The target is a protein of the PD-(D/E)XK nuclease superfamily.

Target sequence: MLTFDGPTHTYRWHGQLVPGVTTILHPLEDWSKVPKDVMRQAQERGTFVHSLTELYDLGQLDVDAVLFDAAYLAYRGYLRAWQSFTSDYDPVWSEIEQMGYSQRFGFAGTWDRAGELLRKAPGRWHVDIKTSEQSYASWGVQTAAYRQIRSESAPTAALDRRATVQLHADGRYTFLPWDEADDWPCFQALLTVHNWSSRR

Starting antibody Fv, numbered sequentially along each chain: VH: QVQLQESGPGLVEPSGTLSLTCAVSGGSMSRNIFWTWVRQTPGTGLEWIGEILWDISRWYNPSLKSRVTISVDKSKNQFSLKLSSVIAADTAAYYCARAAVRTRRLDYWGQGTLVTVSS VL: DIQMTQSPSSLSASVGDRVSITCRASQNIFGFLNWYQQKPGKAPKLLINAAMLKMSGVPSRVSGSGSGTDFTLTISSLQSEDFATYYCQQSLEYPLTFGQGTKVEIK

The predicted pose of the binder on its target:
């Protein structure tokens, strides 16, 4: 039975702590040189934008406030970017902000979107949302891990293509498809290292 | 539109068990949405009792943990609250609600039901 | 537990007034704060998510601000339908906790 403690961002399976995807990916991203306040601000921005896009997709967002009220100026571009992506690709989401656990491999995660894109890249997709100014190859590895979790309860999910939608503060987005076959083996290696290290 | 409706006895004797059910309509219970119980009194205000993520995980307020059980019946699209060994201080309006995973916002609430603990 | 302290506990105001309700957390909760409005005999209604994201249908006169430990709900020009009790709620850690409420009454 999977449990999640939102405040500590930790997962438990049958009472045992289990690693999250982003924890396992940590060695691919060197954050040791980033000041703590800068990292905190990026995490807060990411959390805020995930809420913003979630409320938008659910029809629960006061869109006019974000577009026209000066208090939202710092986030306005991210909403415009998501609106542009939505208009261009016309998604039909079957999953929004979902959590799960890989029983087979012993890790947990929370992913952003899965569903059908009807335009530009028609078909079934797993999509993660990012707001950082640079893109990282670790994002492809991340989407592979989430797809693995999804495929264990819904086998057809293994056929989904994987992408990251990068939202920019100026209202642009970048659609980054990930097709590398070694993304999943890369995650498995990182998981092995993580598990070996945590026993020490 | 998701709708929530509490039901259960409005009067419980001291040392008895408070038992409430929340029926969810307008959508099925999702394994990635929290189903939550909150209670309210004029003196203590709003108090989070606990929540359940599908039938996977349960989190309870430490102040109530030994007396509270939250469970789900997937076939009836319902979740329930049991609070054992009740005392007068457990007299409150009880609400069920839905909480988002990332921000724990309580976006849909039931109408509430008053439960009185009285001899 | 994270304690949420609202100020004031109650206030009296007239239609057209600007009112501000503050909420202070006993520790840094970043932007993990929600605001609710509750009218007598009704369930609370979510107004603001993540400190400042307004829910659909919330009037333009209502806004949220703040981060860290200090948060504010502002009603820029009070209307008759705004007379209610307002609650903040932190969503950073369990147990989820609410402020004690601020009752806004007609003067």
């Amino acid at each position: 039975m999977l449990t999640f403690d939102g405040p500590t961002h930790t997962y438990r399976w049958h009472g045992q702590l289990v690693p999250g995807v982003t924890t396992i990916l940590h060695p691919l991203e060197d954050w040791s040189k980033v000041p703590k306040d800068v990292m905190r601000q990026a995490q807060e921005r990411g959390t805020f934008v995930h809420s913003l896009t979630e409320l938008y997709d659910l029809g629960q967002l006061d869109v006019d406030a974000v577009l026209f009220d000066a208090a939202y100026l710092a986030y306005r571009g991210y909403l415009r970017a998501w609106q542009s992506f939505t208009s261009d690709y016309d998604p039909v989401w079957s999953e929004i902000e979902q959590m799960g656990y890989s029983q087979r491999f012993g890790f947990a995660g929370t992913w952003d979107r899965a569903g059908e894109l009807l335009r530009k890249a028609p078909g079934r997709w797993h999509v993660d949302i990012k707001t950082s100014e640079q893109s990282y190859a670790s994002w492809g590895v991340q989407t592979a891990a989430y797809r693995q979790i999804r495929s264990e309860s819904a086998p057809t999910a293994a056929l989904d293509r994987r992408a990251t939608v990068q939202l920019h503060a100026d209202g642009r987005y970048t659609f980054l498809p990930w097709d590398e076959a070694d993304d999943w083996p890369c995650f498995q290696a990182l998981l092995t290292v993580h598990n070996w290290s945590s026993r020490r | 539109q998701v709708q929530l409706q509490e039901s259960g006895p409005g009067l419980v004797e001291p040392s008895g068990t408070l038992s409430l059910t929340c029926a969810v309509s307008g959508g099925s219970m999702s394994r990635n949405i929290f189903w939550t119980w909150v209670r309210q009194t004029p003196g203590t205000g709003l108090e989070w009792i606990g929540e359940i993520l599908w039938d996977i995980s349960r989190w309870y307020n430490p102040s109530l943990k030994s007396r509270v059980t939250i469970s789900v019946d997937k076939s009836k699209n319902q979740f329930s609250l049991k609070l054992s060994s009740v005392i007068a201080a457990d007299t409150a309006a009880y609400y069920c609600a839905r909480a988002a995973v990332r921000t724990r916002r309580l976006d849909y609430w039931g109408q509430g039901t008053l439960v009185t603990v009285s001899s | 537990d994270i304690q949420m302290t609202q100020s004031p506990s109650s206030l009296s105001a007239s239609v057209g007034d600007r009112v501000s309700i503050t909420c202070r957390a006993s520790q840094n909760i970043f932007g993990f704060l929600n605001w609710y409005q509750q009218k007598p005999g009704k369930a609370p209604k979510l107004l603001i998510n993540a400190a400042m994201l307004k829910m659909s249908g919330v009037p333009s006169r209502v806004s949220g601000s703040g981060s860290g430990t200090d948060f504010t709900l502002t009603i820029s020009s009070l209307q008759s339908e705004d007379f209610a009790t307002y609650y903040c709620q932190q969503s950073l850690e369990y147990p989820l906790t609410f402020g004690q409420g601020t009752k806004v009454e007609i003067k």

All structures and binding outcomes described here come from computation, and none has been measured.

## Mutant 1: CDR-H3 and CDR-L2

Heavy D107N + light M55E is predicted to be severely damaging relative to the parent, the best design so far and here the starting Fv. In the parent, light M55 rests against target L55 and Q60, while heavy D107 grazes Q60. Burying a carboxylate beside a leucine could be costly, but the mutant has no reliably modelled binding arrangement, so the cause remains open. The parent is retained.

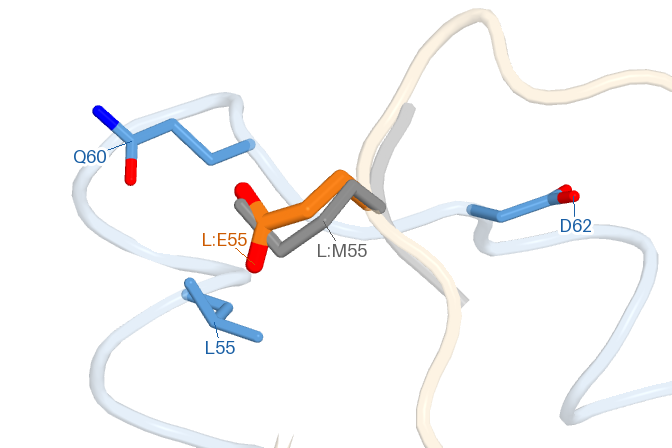
Light M55E near target L55, Q60 and D62, with the old side chain gray, the new one orange and target residues blue. Here and below, any dashes link polar atoms that lie close in one sampled model; the text goes by what most predictions agree on, which may be fewer bonds.

## Mutant 2: CDR-H1 and CDR-H3

Heavy N32F + R102Q brings a large predicted loss and is discarded. Heavy R102 lies against target H50 and forms salt bridges with E97 and D112, whereas the neutral glutamine only brushes E97 and T110. Heavy F32 extends the asparagine's contact with target Q98 to M99 and W111. The missing charge pairs are a plausible cause, although neither mutation is tested alone.

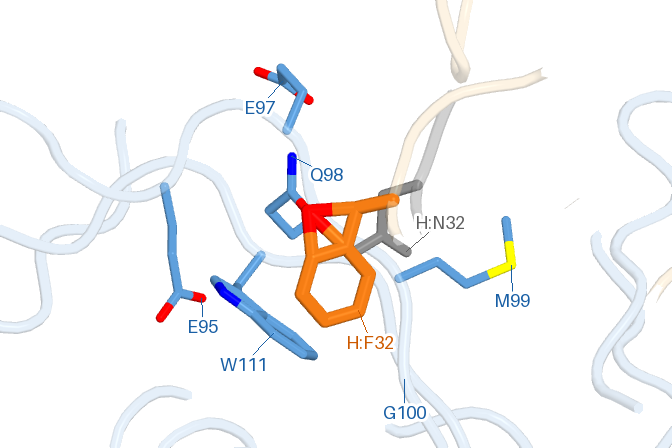
Heavy N32F among target E97, Q98, M99 and W111.

## Mutant 3: CDR-H2

Heavy R58I is predicted to stabilize the complex and becomes the parent. The arginine hardly reaches target M1, but isoleucine packs against it, and heavy I56 gains a main-chain hydrogen bond with target L2. A nonpolar, β-branched residue probably suits both the methionine and an extended backbone alongside the target's first strand.

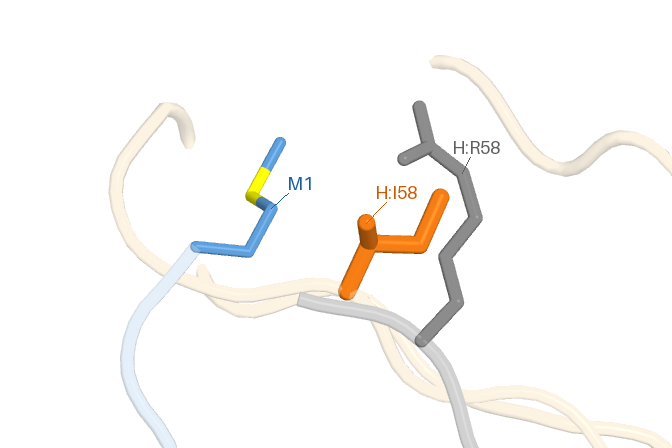
Heavy R58I beside target M1.

## Mutant 4: CDR-H2 and CDR-L3

Heavy D55E + light Y94E is predicted to be tolerated, without displacing the parent. Heavy D55 has no persistent target contact, and the longer glutamate just reaches M1. Light 94 exchanges packing on target T3 for a marginal contact with F4, suggesting that its aromatic ring is dispensable.

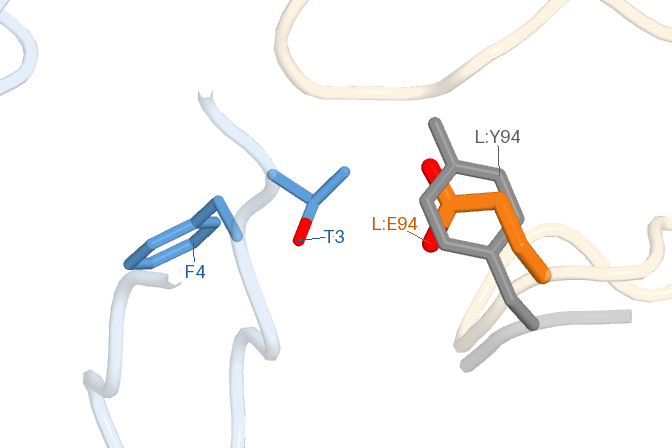
Light Y94E near target T3 and F4.

## Mutant 5: CDR-H3 and CDR-L3

With heavy T103S + light Y94E, the modelled interaction gets stronger, and both mutations enter the parent. Heavy T103 skims target S51, and the smaller serine skims both S51 and E54. Light E94 again gives up target T3, now brushing F4 and G6, while light L53 gains packing on target Y72. Comparison with mutant 4 hints at a role for the serine, but its partner mutation differs, and these faint contacts do not readily explain the gain.

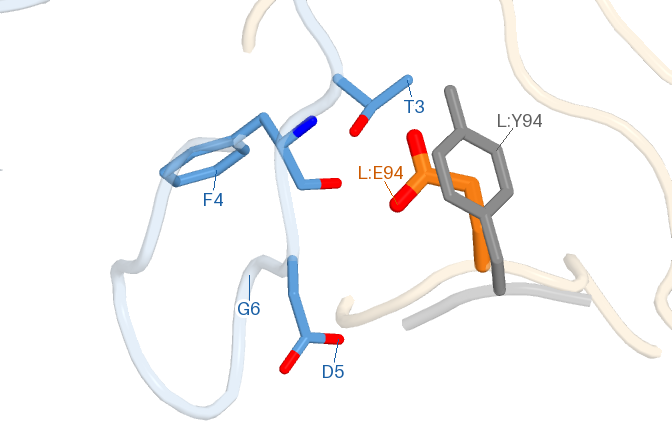
Light Y94E alongside target T3, F4, D5 and G6.

## Mutant 6: CDR-L1 and CDR-L2

The predicted effect of light G31I + M55L is positive, and this mutant becomes the parent. Where glycine makes no lasting contact, light I31 sits against target E44, T47 and F48, plausibly covering exposed helical surface with its nonpolar side chain. Light L55 engages target L55 and Q60 more loosely than methionine does, and packing is lost between light L53 and target Y72 and between light S56 and target Q60. The isoleucine is the likelier contributor, though it is not isolated.

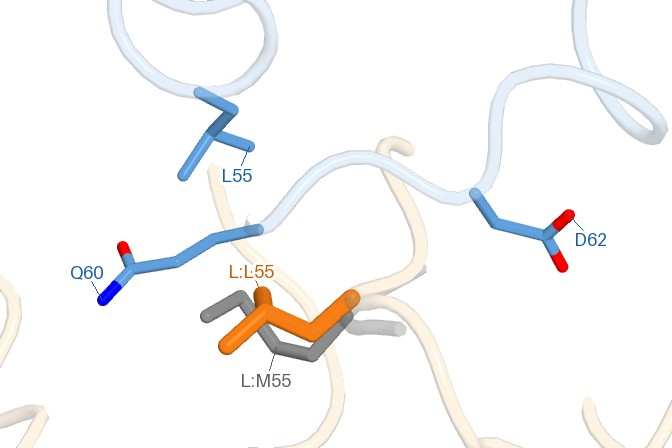
Light M55L near target L55, Q60 and D62.

## Mutant 7: CDR-H1 and CDR-L1

Heavy R31D + light F32E gives a predicted gain, so both are carried forward. Neither improves its own contacts: heavy 31 loses a slight touch on target Q98, and light 32 goes from packing on T47 to grazing it. Elsewhere, heavy N32 gains packing and a hydrogen bond to the backbone of target M99, and heavy V101 settles against Q98, while heavy R105 and D107 lose hydrogen bonds to Q60. The benefit may therefore be indirect, through a better seating of the heavy loops.

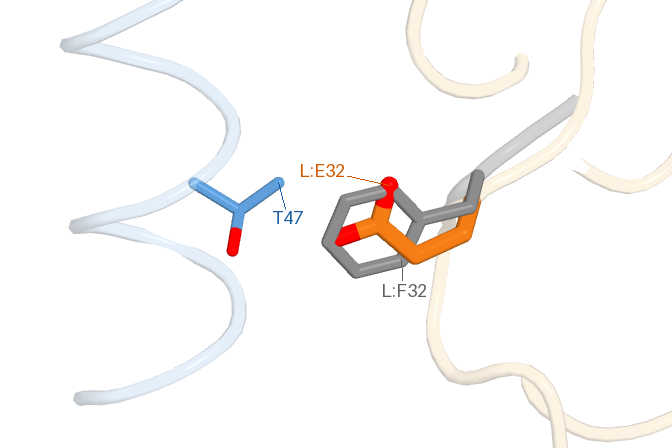
Light F32E beside target T47.

## Mutant 8: CDR-H2 and CDR-L3

Heavy D55E + light E93S leaves predicted binding essentially unchanged, and the parent stays. Serine preserves the contact of light 93 with target P7 and removes a negative charge near D5, so that repulsion appears to cost little. Heavy E55 adds only a glancing contact with target W13 to the existing one with M1.

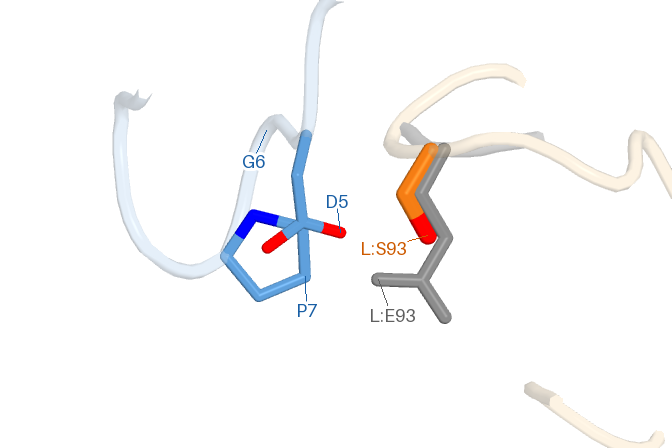
Light E93S near target D5, G6 and P7.

## Mutant 9: CDR-H2

Heavy D55E alone has a neutral predicted effect and is not adopted. The extra methylene again lets it brush target W13 as well as M1. This peripheral position seems indifferent to the length of its acidic side chain.

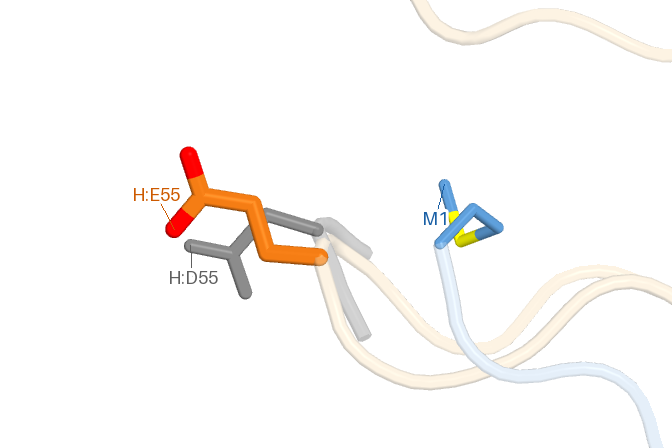
Heavy D55E beside target M1.

## Mutant 10: CDR-H3

Heavy V101I + R105A is predicted to destabilize the complex sharply, and the parent is kept. Alanine abolishes the arginine's salt bridge with target E54 and its packing on L55. The loop appears to rearrange: heavy I101 contacts target E97 and Q98 instead of Q98 and M99, and the backbones of heavy I101 and S103 hydrogen-bond to E54. Heavy N32 and F34 also lose hold of target M99. The new bonds apparently cannot replace an arginine that supplies both charge and an aliphatic stem.

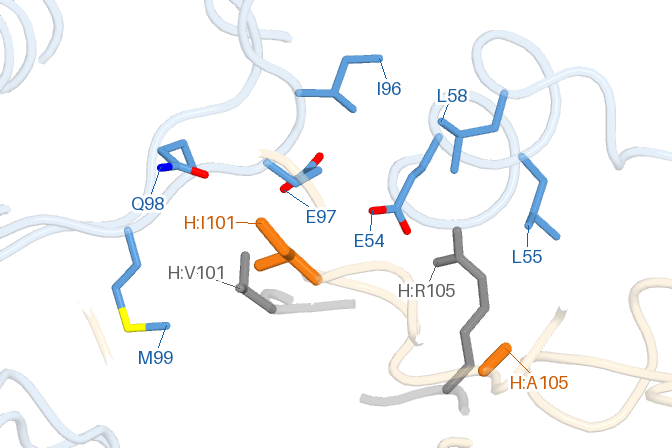
Heavy V101I + R105A with target E54, L55, E97, Q98 and M99.

## Mutant 11: CDR-H2 and CDR-L3

For heavy W59N + light E93S, the modelled interaction is about as strong as in the parent, which remains in place. Asparagine packs against target T3 as tryptophan does, and light S93 keeps target P7 while removing the like charge near D5. The large indole seems unnecessary at this strand.

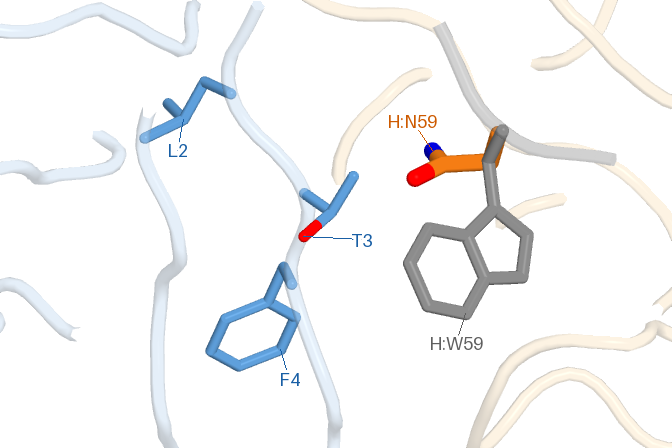
Heavy W59N alongside target L2, T3 and F4.

## Mutant 12: CDR-H3

Heavy V101I by itself is predicted to be tolerated but is not carried forward. Isoleucine retains valine's contacts with target Q98 and M99, although heavy N32 loses its packing on M99 and heavy R102 its hydrogen bond to the T110 backbone. This points to R105A as the main source of the predicted damage in mutant 10.

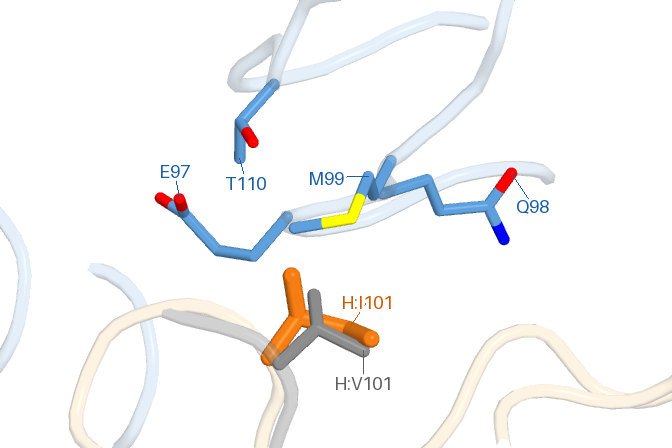
Heavy V101I near target E97, Q98, M99 and T110.

## Mutant 13: CDR-H2 and CDR-H3

Combining heavy W59N + V101I yields no appreciable predicted change, so the parent stands. Heavy N59 now only skims target T3 and F4. Heavy I101 keeps target M99 but trades Q98 for E97, and heavy N32 again loses its M99 packing. Both sites appear to absorb small shifts.

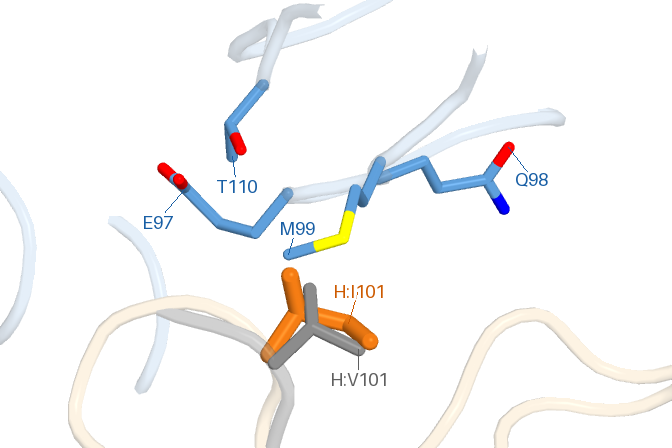
Heavy V101I with target E97, Q98, M99 and T110.

## Mutant 14: CDR-H2 and CDR-L3

The predicted effect of heavy D55E + light L96V is negligible, and neither is kept. Both acids at heavy 55 scarcely reach target M1, and neither residue at light 96 steadily contacts the target. These conservative changes thus have little interface to alter.

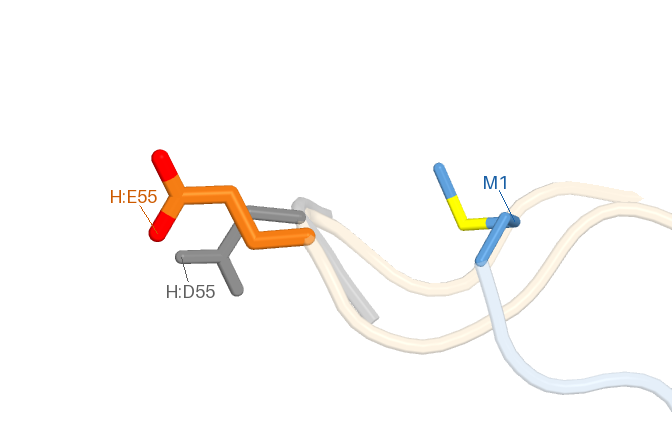
Heavy D55E near target M1.

## Mutant 15: CDR-L1 and CDR-L3

Light F30L + E94K is predicted to be tolerated, leaving the parent as it is. Leucine keeps the phenylalanine's packing on target R40 and E44 but loses Q43, and heavy W59 loses its packing on T3. Light 94 grazes target F4 with either charge, consistent with a position that forms no ion pair with the target.

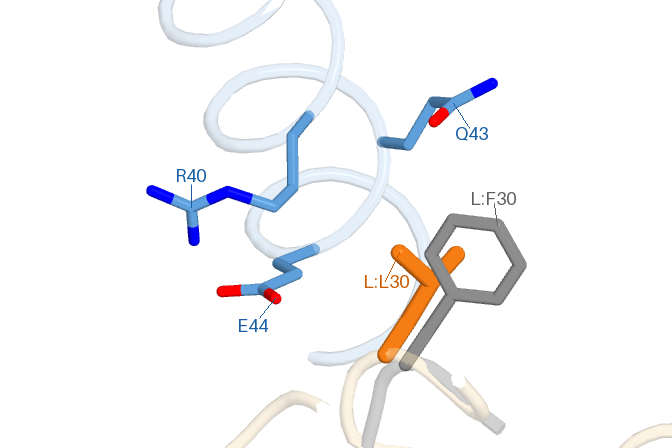
Light F30L against target R40, Q43 and E44.

## Mutant 16: CDR-H3 and CDR-L1

Heavy R102K + light F30L makes little difference to predicted binding and is not adopted. Lysine keeps the salt bridge with target D112 and the packing on T110, but loses H50, E97 and the hydrogen bond to the T110 backbone. Light L30 again holds target R40 and E44 without Q43. Set beside the glutamine of mutant 2, this suggests that positive charge matters more at heavy 102 than arginine's full set of contacts.

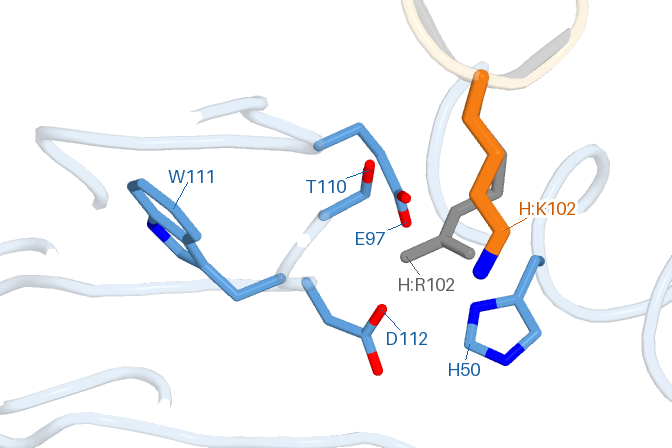
Heavy R102K among target H50, E97, T110 and D112.

## The resulting design

The best design overall is mutant 7, which carries heavy R31D + R58I + T103S and light G31I + F32E + M55L + Y94E. Its interface is modelled with confidence, and its predicted binding is far better than that of the starting Fv.

Final sequence: VH: QVQLQESGPGLVEPSGTLSLTCAVSGGSMSDNIFWTWVRQTPGTGLEWIGEILWDISIWYNPSLKSRVTISVDKSKNQFSLKLSSVIAADTAAYYCARAAVRSRRLDYWGQGTLVTVSS VL: DIQMTQSPSSLSASVGDRVSITCRASQNIFIELNWYQQKPGKAPKLLINAAMLKLSGVPSRVSGSGSGTDFTLTISSLQSEDFATYYCQQSLEEPLTFGQGTKVEIK

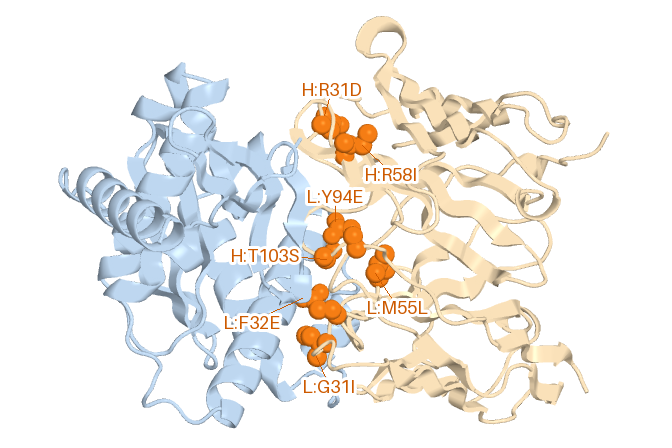
The final complex, with the target pale blue, the binder pale orange and side chains that differ from the start as orange spheres.

## What the target wants from a binder

The predictions favor two cations in CDR-H3: arginine or lysine at heavy 102, facing target D112 and E97, and arginine at heavy 105, facing E54 and L55. Both mutants that neutralize one of these suffer large predicted losses, although each carries a second mutation.

Nonpolar side chains are favored around these charges. Isoleucine at heavy 58, against target M1, is the only predicted gain traced to a single mutation. Light I31, M52 and L53 surround target F48, phenylalanine or leucine at light 30 covers R40 and E44, and valine or isoleucine at heavy 101 meets M99. Hydrogen bonds to the target backbone complete the interface, from heavy N32 to M99, heavy I56 and S57 to L2, light K54 to D62 and light S56 to Q60.

Heavy 55 and 59 and light 93, 94 and 96 accept the substitutions tried, with little sign of further gain. The predictions argue against removing either CDR-H3 charge. They also counsel caution with light M55E, heavy D107N and heavy N32F, each seen only within a severely damaging pair.